A glutamine on the C-terminal helix of the target sat at the center of this site, hydrogen-bonded to the backbone of a nanobody's CDR1 loop. The target was large ribosomal subunit protein eL8 from Nitrososphaerota. Every structure and binding effect described here was computed, and nothing was measured.

Target sequence: MGKAYYIKFETPPDLVSPILEALRVAATSGKVKKGTNEVTKAIERGSSKLIIIAEDVEPPEVVAHLPLLCEEQGAAFAFVPTRQDIGKSLGIDVVTAAAAILDAGDAQHIVDQVITSIEKIKGGSSAQ

Starting nanobody: QVQLQESGGGLVQAGGSLRLSCAASEHLILIEAMGWFRQAPGKEREFVAAITWKGGDTYYADSVKGRFTISRDNAKRTQYLQMSSLKPEDTAVYYCAALLYVSGSFGSEEFDYWGQGTQVTVSS

Computed backbone of the complex, before any changes:
Amino acid sequence: MGKAYYIKFETPPDLVSPILEALRVAATSGKVKKGTNEVTKAIERGSSKLIIIAEDVEPPEVVAHLPLLCEEQGAAFAFVPTRQDIGKSLGIDVVTAAAAILDAGDAQHIVDQVITSIEKIKGGSSAQ
Amino acid sequence: QVQLQESGGGLVQAGGSLRLSCAASEHLILIEAMGWFRQAPGKEREFVAAITWKGGDTYYADSVKGRFTISRDNAKRTQYLQMSSLKPEDTAVYYCAALLYVSGSFGSEEFDYWGQGTQVTVSS
């Protein structure tokens, strides 16, 4: 019994707290979208800086299309352990399966470094 | 914006010593390793030394082993290169570099942030 099939790579544990901090800061000083439908739209429109997907989504089909869509569109994406972590970072009382940072605001330096690290983990230059 | 700031370069006699420092900006929060490269006129940039940030593991080019020592102070966000027994062939611009994800190599293409460089000149 391993991770869900949509989890395309292991996000280093040391990146989880910075990713969630970036989301929290962007929610107050930048622009974010929450929920699978809004995140899907952001990816398709090419307006996202970083897509954040929870690893504990059930059923996994709710978000399984997001990593594939990100790869098709060249959008950067990362995984965090729980929907609760994403909801908490957004300042809301509900769990959230996925979020998109559109404008990082005061978190731009965090987002840039996270993307650089993730691109190396994936072993390529698939994100622009 | 300057993310890595070198200091400590200068002119020194052969056989002498020099200590380079490089401070990383508070904005560089994901550093996994730092290092030094050097470039002499007409030559390609070459690796000198690297240190992992968490474990403090050190790596050196063969040409500097036993003469140069790399160290870091995580609290000050600074790495140091102590250079001893300097030779005229050590003359170069020395560049501080930082790497956000260690993948098993320290080639120049793996480093994500670079300083502007500091000149080290070793006279005979």
């Amino acid at each position: 019994m391993g991770k869900a099939y949509y989890i395309k790579f292991e996000t280093p544990p040391d990146l989880v707290s910075p990713i969630l901090e970036a989301l929290r800061v962007a929610a107050t000083s930048g622009k974010v979208k929450k929920g699978t439908n809004e995140v899907t739209k952001a990816i398709e429109r090419g307006s996202s800086k970083l897509i954040i997907i929870a690893e504990d989504v059930e059923p996994p089909e709710v978000v399984a299309h997001l990593p594939l869509l990100c790869e098709e569109q060249g959008a950067a994406f990362a995984f965090v352990p729980t929907r609760q972590d994403i909801g908490k970072s957004l300042g809301i009382d509900v769990v959230t399966a996925a979020a998109a940072i559109l404008d990082a605001g005061d978190a731009q330096h965090i987002v840039d470094q996270v993307i650089t690290s993730i691109e190396k983990i994936k072993g390529g230059s698939s994100a622009q | 914006q300057v993310q890595l700031q070198e200091s400590g370069g200068g002119l020194v006699q052969a056989g002498g010593s020099l200590r380079l420092s490089c401070a990383a900006s508070e904005h560089l929060i994901l550093i996994e390793a730092m290092g030094w490269f050097r470039q002499a006129p007409g030559k390609e940039r070459e690796f000198v030394a690297a240190i992992t940030w968490k474990g403090g593991d050190t790596y050196y080019a063969d040409s500097v082993k036993g003469r140069f020592t790399i160290s870091r102070d995580n609290a000050k966000r600074t790495q140091y290169l102590q250079m001893s027994s300097l030779k005229p062939e050590d003359t170069a611009v020395y560049y501080c570099a930082a790497l956000l994800y260690v993948s098993g190599s320290f080639g120049s293409e793996e480093f994500d942030y670079w300083g502007q460089g500091t000149q080290v000149t070793v006279s005979s």

Numbering runs sequentially along each chain, not by an antibody scheme, and all edits were to the binder. The glutamine was target Q113, bonded to the backbone of binder H27, I29 and L30. Farther along the helix, CDR3 gathered around target K120. The starting nanobody served as the initial working design.

The first variant combined L30->F, Y101->F and E110->V. L30 had nestled among target L15, P18, Q113 and V114, Y101 had rested on target K120 and I121, and E110 had a backbone hydrogen bond with that lysine. The variant was predicted to bind far worse and had no reliable pose. Both loops had changed, so no single edit could be blamed.

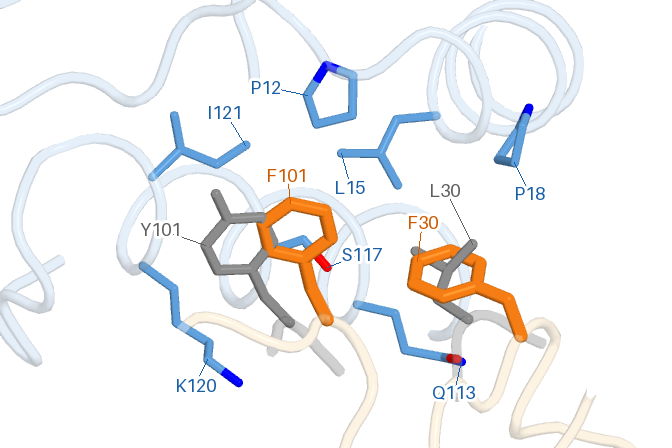
L30->F and Y101->F near target L15, P18, Q113 and K120, with old side chains gray, new ones orange and target residues blue. The close-ups each come from a single predicted structure, whose polar contacts are dashed; the text follows the consensus of the predictions, so the two can differ.

Next came I29->M, L30->Y and D112->F. I29 had touched target I110, L30 had occupied its mostly nonpolar patch, and D112 had formed a salt bridge with target K120. This was a much poorer predicted binder, with no dependable placement. Crowding at position 30 and loss of the charge pair were both plausible causes.

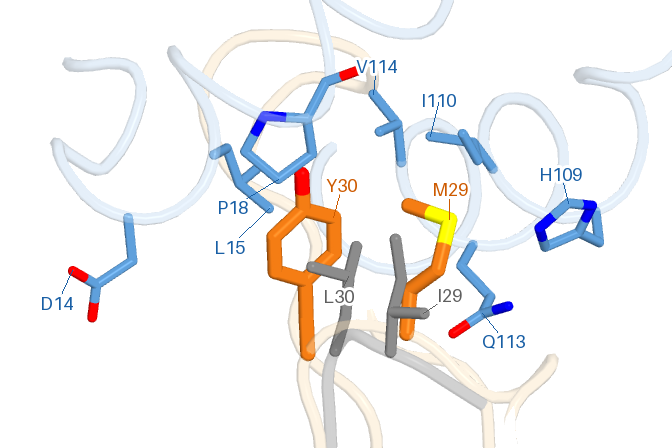
L30->Y and I29->M, laid onto the earlier pose, near target L15, P18, I110 and Q113.

Y101->F was then tried alone, removing just the hydroxyl from the ring that lay against target K120 and I121. The edit was predicted to be harmful, and the pose became uncertain. That suggested a role for the hydroxyl, although the starting contacts showed no hydrogen bond to explain it.

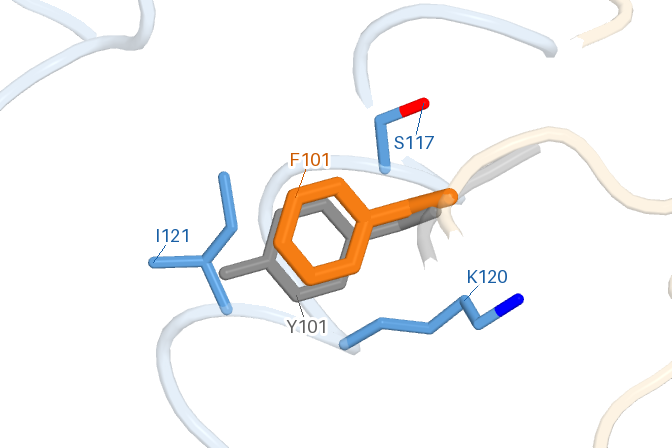
Y101->F beside target S117, K120 and I121.

Another variant carried L28->I, L30->E and Y101->I. L28 had only grazed target Q113, while L30 and Y101 had packed around target L15 and I121, respectively. Predicted binding was far worse, and no clear pose emerged. Placing a carboxylate against a nonpolar patch is usually costly, though losing the tyrosine may have contributed too.

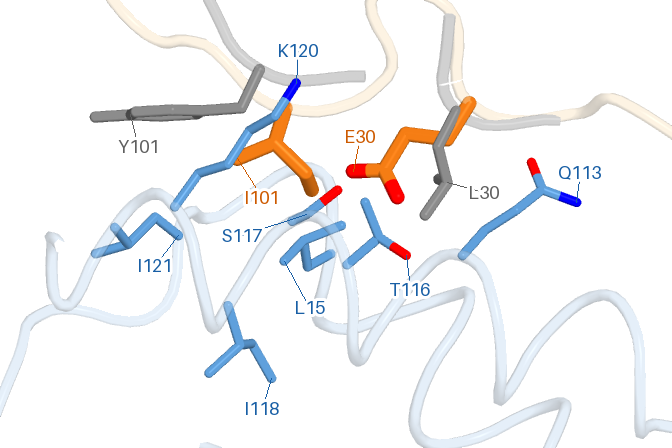
L30->E and Y101->I, laid onto the earlier pose, near target L15, Q113, K120 and I121.

Y101->E put an acid in place of the ring on target K120 and I121. It was predicted to be very harmful, leaving the binder without a settled position. Glutamate might in principle have paired with the lysine, but the ring's broad surface apparently mattered more.

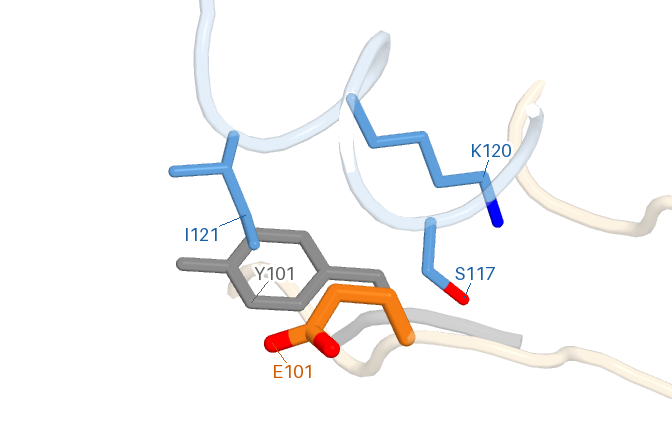
Y101->E beside target S117, K120 and I121.

L100->Q altered the neighboring CDR3 residue, which had leaned on target Q113 and T116. The variant was a poorer predicted binder, and its pose was unreliable. A polar amide was probably less suited than leucine to covering the carbon-rich parts of those side chains.

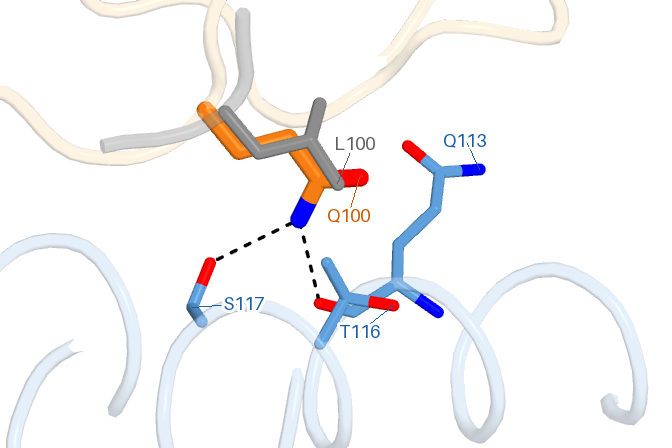
L100->Q beside target Q113, T116 and S117.

L100->T, Y101->W and D112->Y together replaced the leucine on target Q113 and T116, the tyrosine on target K120 and I121, and the lysine's salt-bridge partner. The combination was predicted to bind much worse and could not be placed with confidence. Added polarity, a larger ring or the missing charge could each have been responsible.

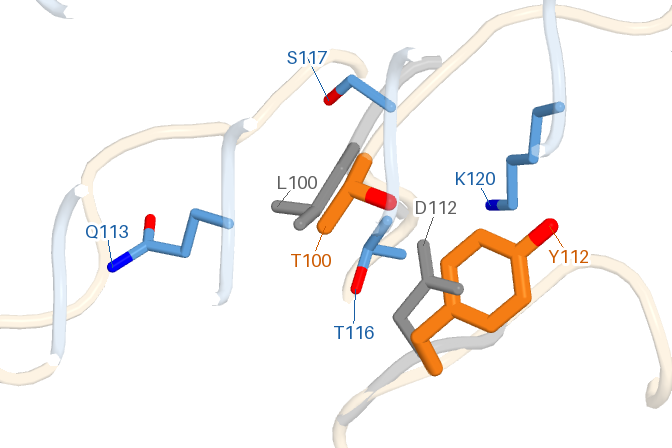
D112->Y and L100->T, laid onto the earlier pose, near target Q113, T116 and K120.

E32->Y changed a CDR1 residue that had made no stable contact with the target. It was predicted to be helpful, and this variant became the working design. The new tyrosine made no stable contact either. Elsewhere, binder Y101 gained target P12 and S117, binder Y113 settled against target Q113, and binder L30 lost target V114. The benefit was therefore probably indirect, perhaps through how the loops sat.

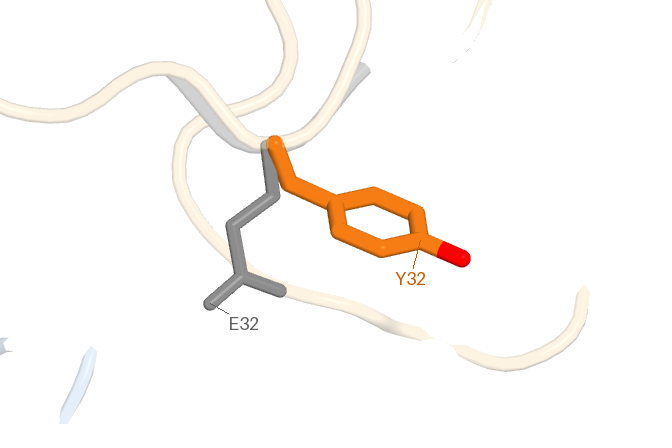
E32->Y, with no target residue close enough to be drawn.

On that background, S103->R lengthened a CDR3 residue that had no lasting hold on the target. The variant was predicted to bind worse and was set aside. The arginine lay against target K120, while binder Y101 gained a backbone hydrogen bond to that lysine and lost target P12. Bringing like charges together may have carried a cost, but the contacts alone did not settle it.

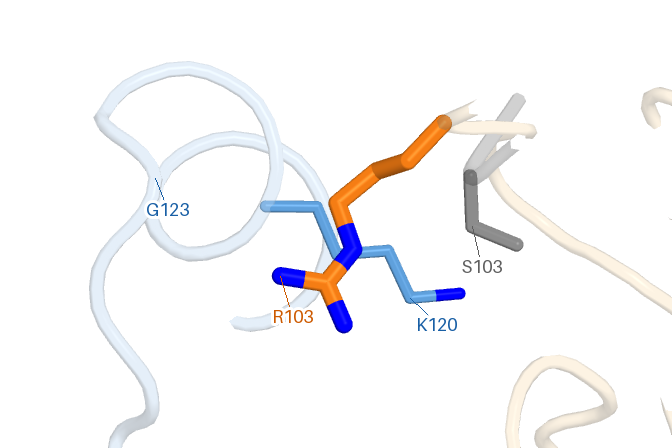
S103->R near target K120 and G123.

S103->R then returned alongside L99->A and L100->V. The serine had been free of steady contacts, L99 had just brushed target K120, and L100 had rested on target Q113 and T116. This was a better predicted binder and became the working design, keeping Y32. A99 had no stable contact, while V100 kept the leucine's partners and added target S117. R103 again met target K120, and binder Y101 made the same exchange of contacts as before.

Since the arginine alone had been unfavorable, the gain appeared to need one or both of the smaller side chains. They may have let CDR3 fit the helix more closely, but neither was tested separately.

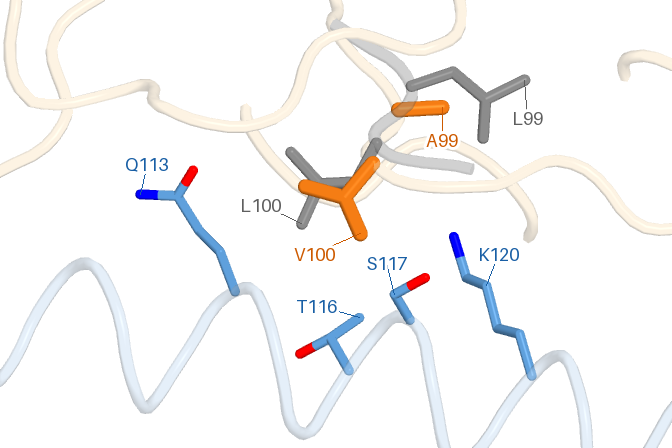
L100->V and L99->A near target Q113, T116, S117 and K120.

The next edits were L30->H, Y101->F and D112->Q. In the working design, L30 touched target L15, P18, Q113 and, once more, V114. Y101 lay along target S117, K120 and I121, and D112 still paired with the lysine. The set was predicted to be very harmful and gave no trustworthy pose. It repeated an edit that had been unfavorable alone, while also making position 30 more polar and removing the salt bridge.

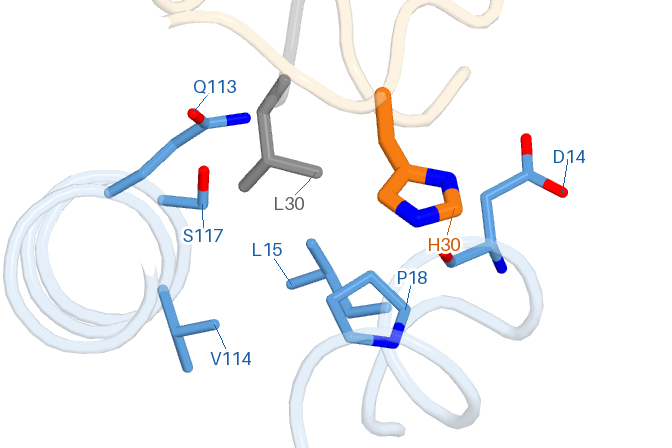
L30->H near target L15, P18, Q113 and V114.

Y101->F also appeared with R103->W and Y113->I. Binder Y101 and R103 had both contacted target K120, and binder Y113 had lain against target Q113. The result was a far poorer predicted binder whose placement was uncertain. Both tyrosines had been replaced, so little could be inferred about the tryptophan.

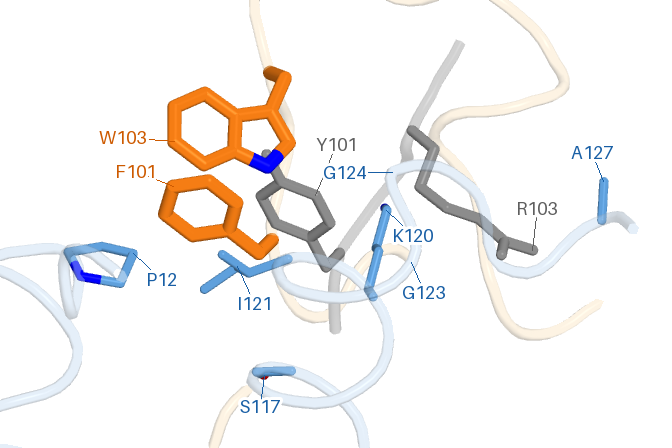
Y101->F and R103->W near target S117, K120, I121 and G123.

L28->V, K54->Y and Y113->F followed. L28 had lightly touched target Q113, K54 in CDR2 had skimmed target D14, and binder Y113 had packed against the glutamine. This variant was predicted to bind far worse, again without a reliable pose. Such modest contacts did not readily explain the drop, although a lost attraction to target D14 or the missing hydroxyl might have contributed.

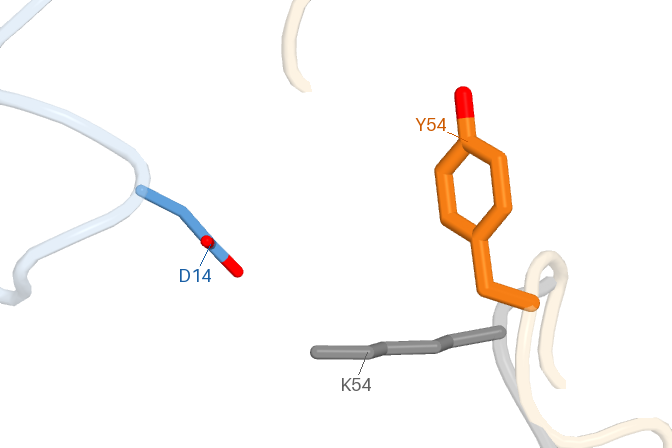
K54->Y, laid onto the earlier pose, beside target D14.

Y113->R, made alone, exchanged the binder's ring on target Q113 for a flexible, charged side chain. The edit was predicted to be very harmful, and no convincing pose remained. Target D112 was nearby as a possible partner, but the tyrosine's packing, or its support of CDR3, seemed to be worth more.

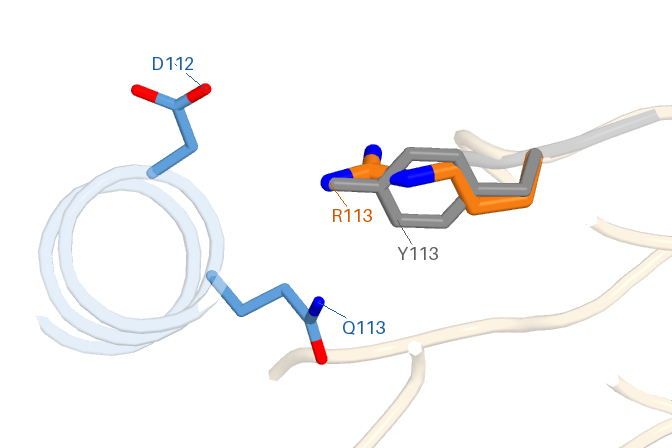
Binder Y113->R near target D112 and Q113.

I29->A, Y101->I and E110->W were tried together. I29 by then touched target P18, H109 and Q113, Y101 covered target S117, K120 and I121, and E110 kept its backbone bond to the lysine. The variant was a much poorer predicted binder with no secure pose. Reduced packing in both loops was a likely cause, as was losing an acid near the lysine.

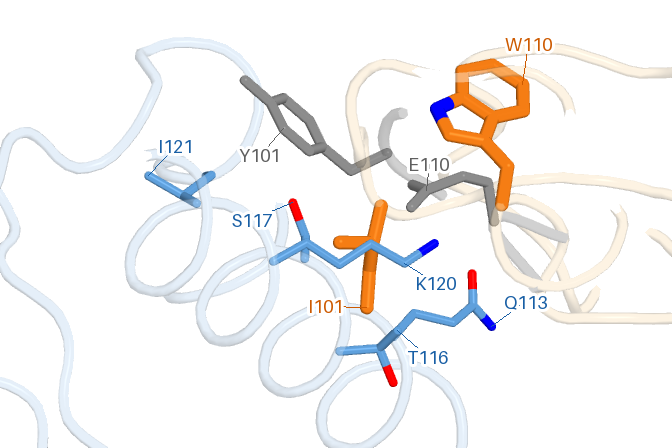
Y101->I and E110->W, laid onto the earlier pose, near target S117, K120 and I121.

The best design overall carried E32->Y, L99->A, L100->V and S103->R. It was predicted to bind far better than the start, with moderate confidence in the modelled interface.

Final nanobody: QVQLQESGGGLVQAGGSLRLSCAASEHLILIYAMGWFRQAPGKEREFVAAITWKGGDTYYADSVKGRFTISRDNAKRTQYLQMSSLKPEDTAVYYCAAAVYVRGSFGSEEFDYWGQGTQVTVSS

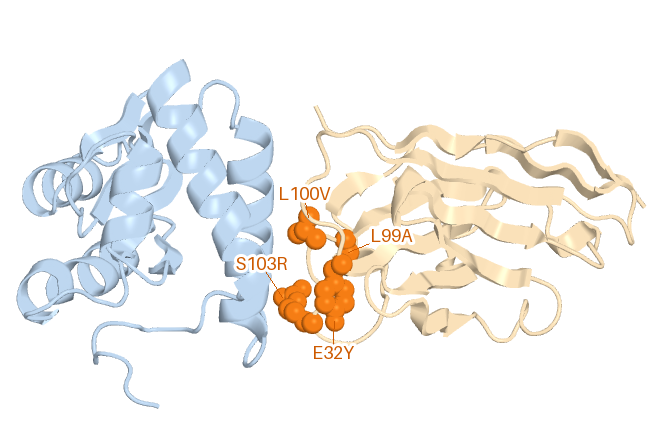
The final complex, with the target pale blue, the binder pale orange and side chains that differ from the start as orange spheres.

The predictions favor a binder that holds this helix at both Q113 and K120. At the glutamine, that means backbone hydrogen bonds from binder H27, I29 and L30, with aliphatic side chains at 29 and 30 covering the patch around target P18. They also favor a small nonpolar residue at binder position 100, tyrosines at 101 and 113, and tyrosine at 32 just outside the interface. Around the lysine, they favor retaining binder E110 and D112, with R103 only alongside the smaller residues at 99 and 100.

The clearest changes to avoid are phenylalanine or glutamate at binder position 101, glutamine at 100 and arginine at 113. Aromatic or polar residues at 30 and loss of either acid also look unfavorable, but those edits were only ever tested in combination with others.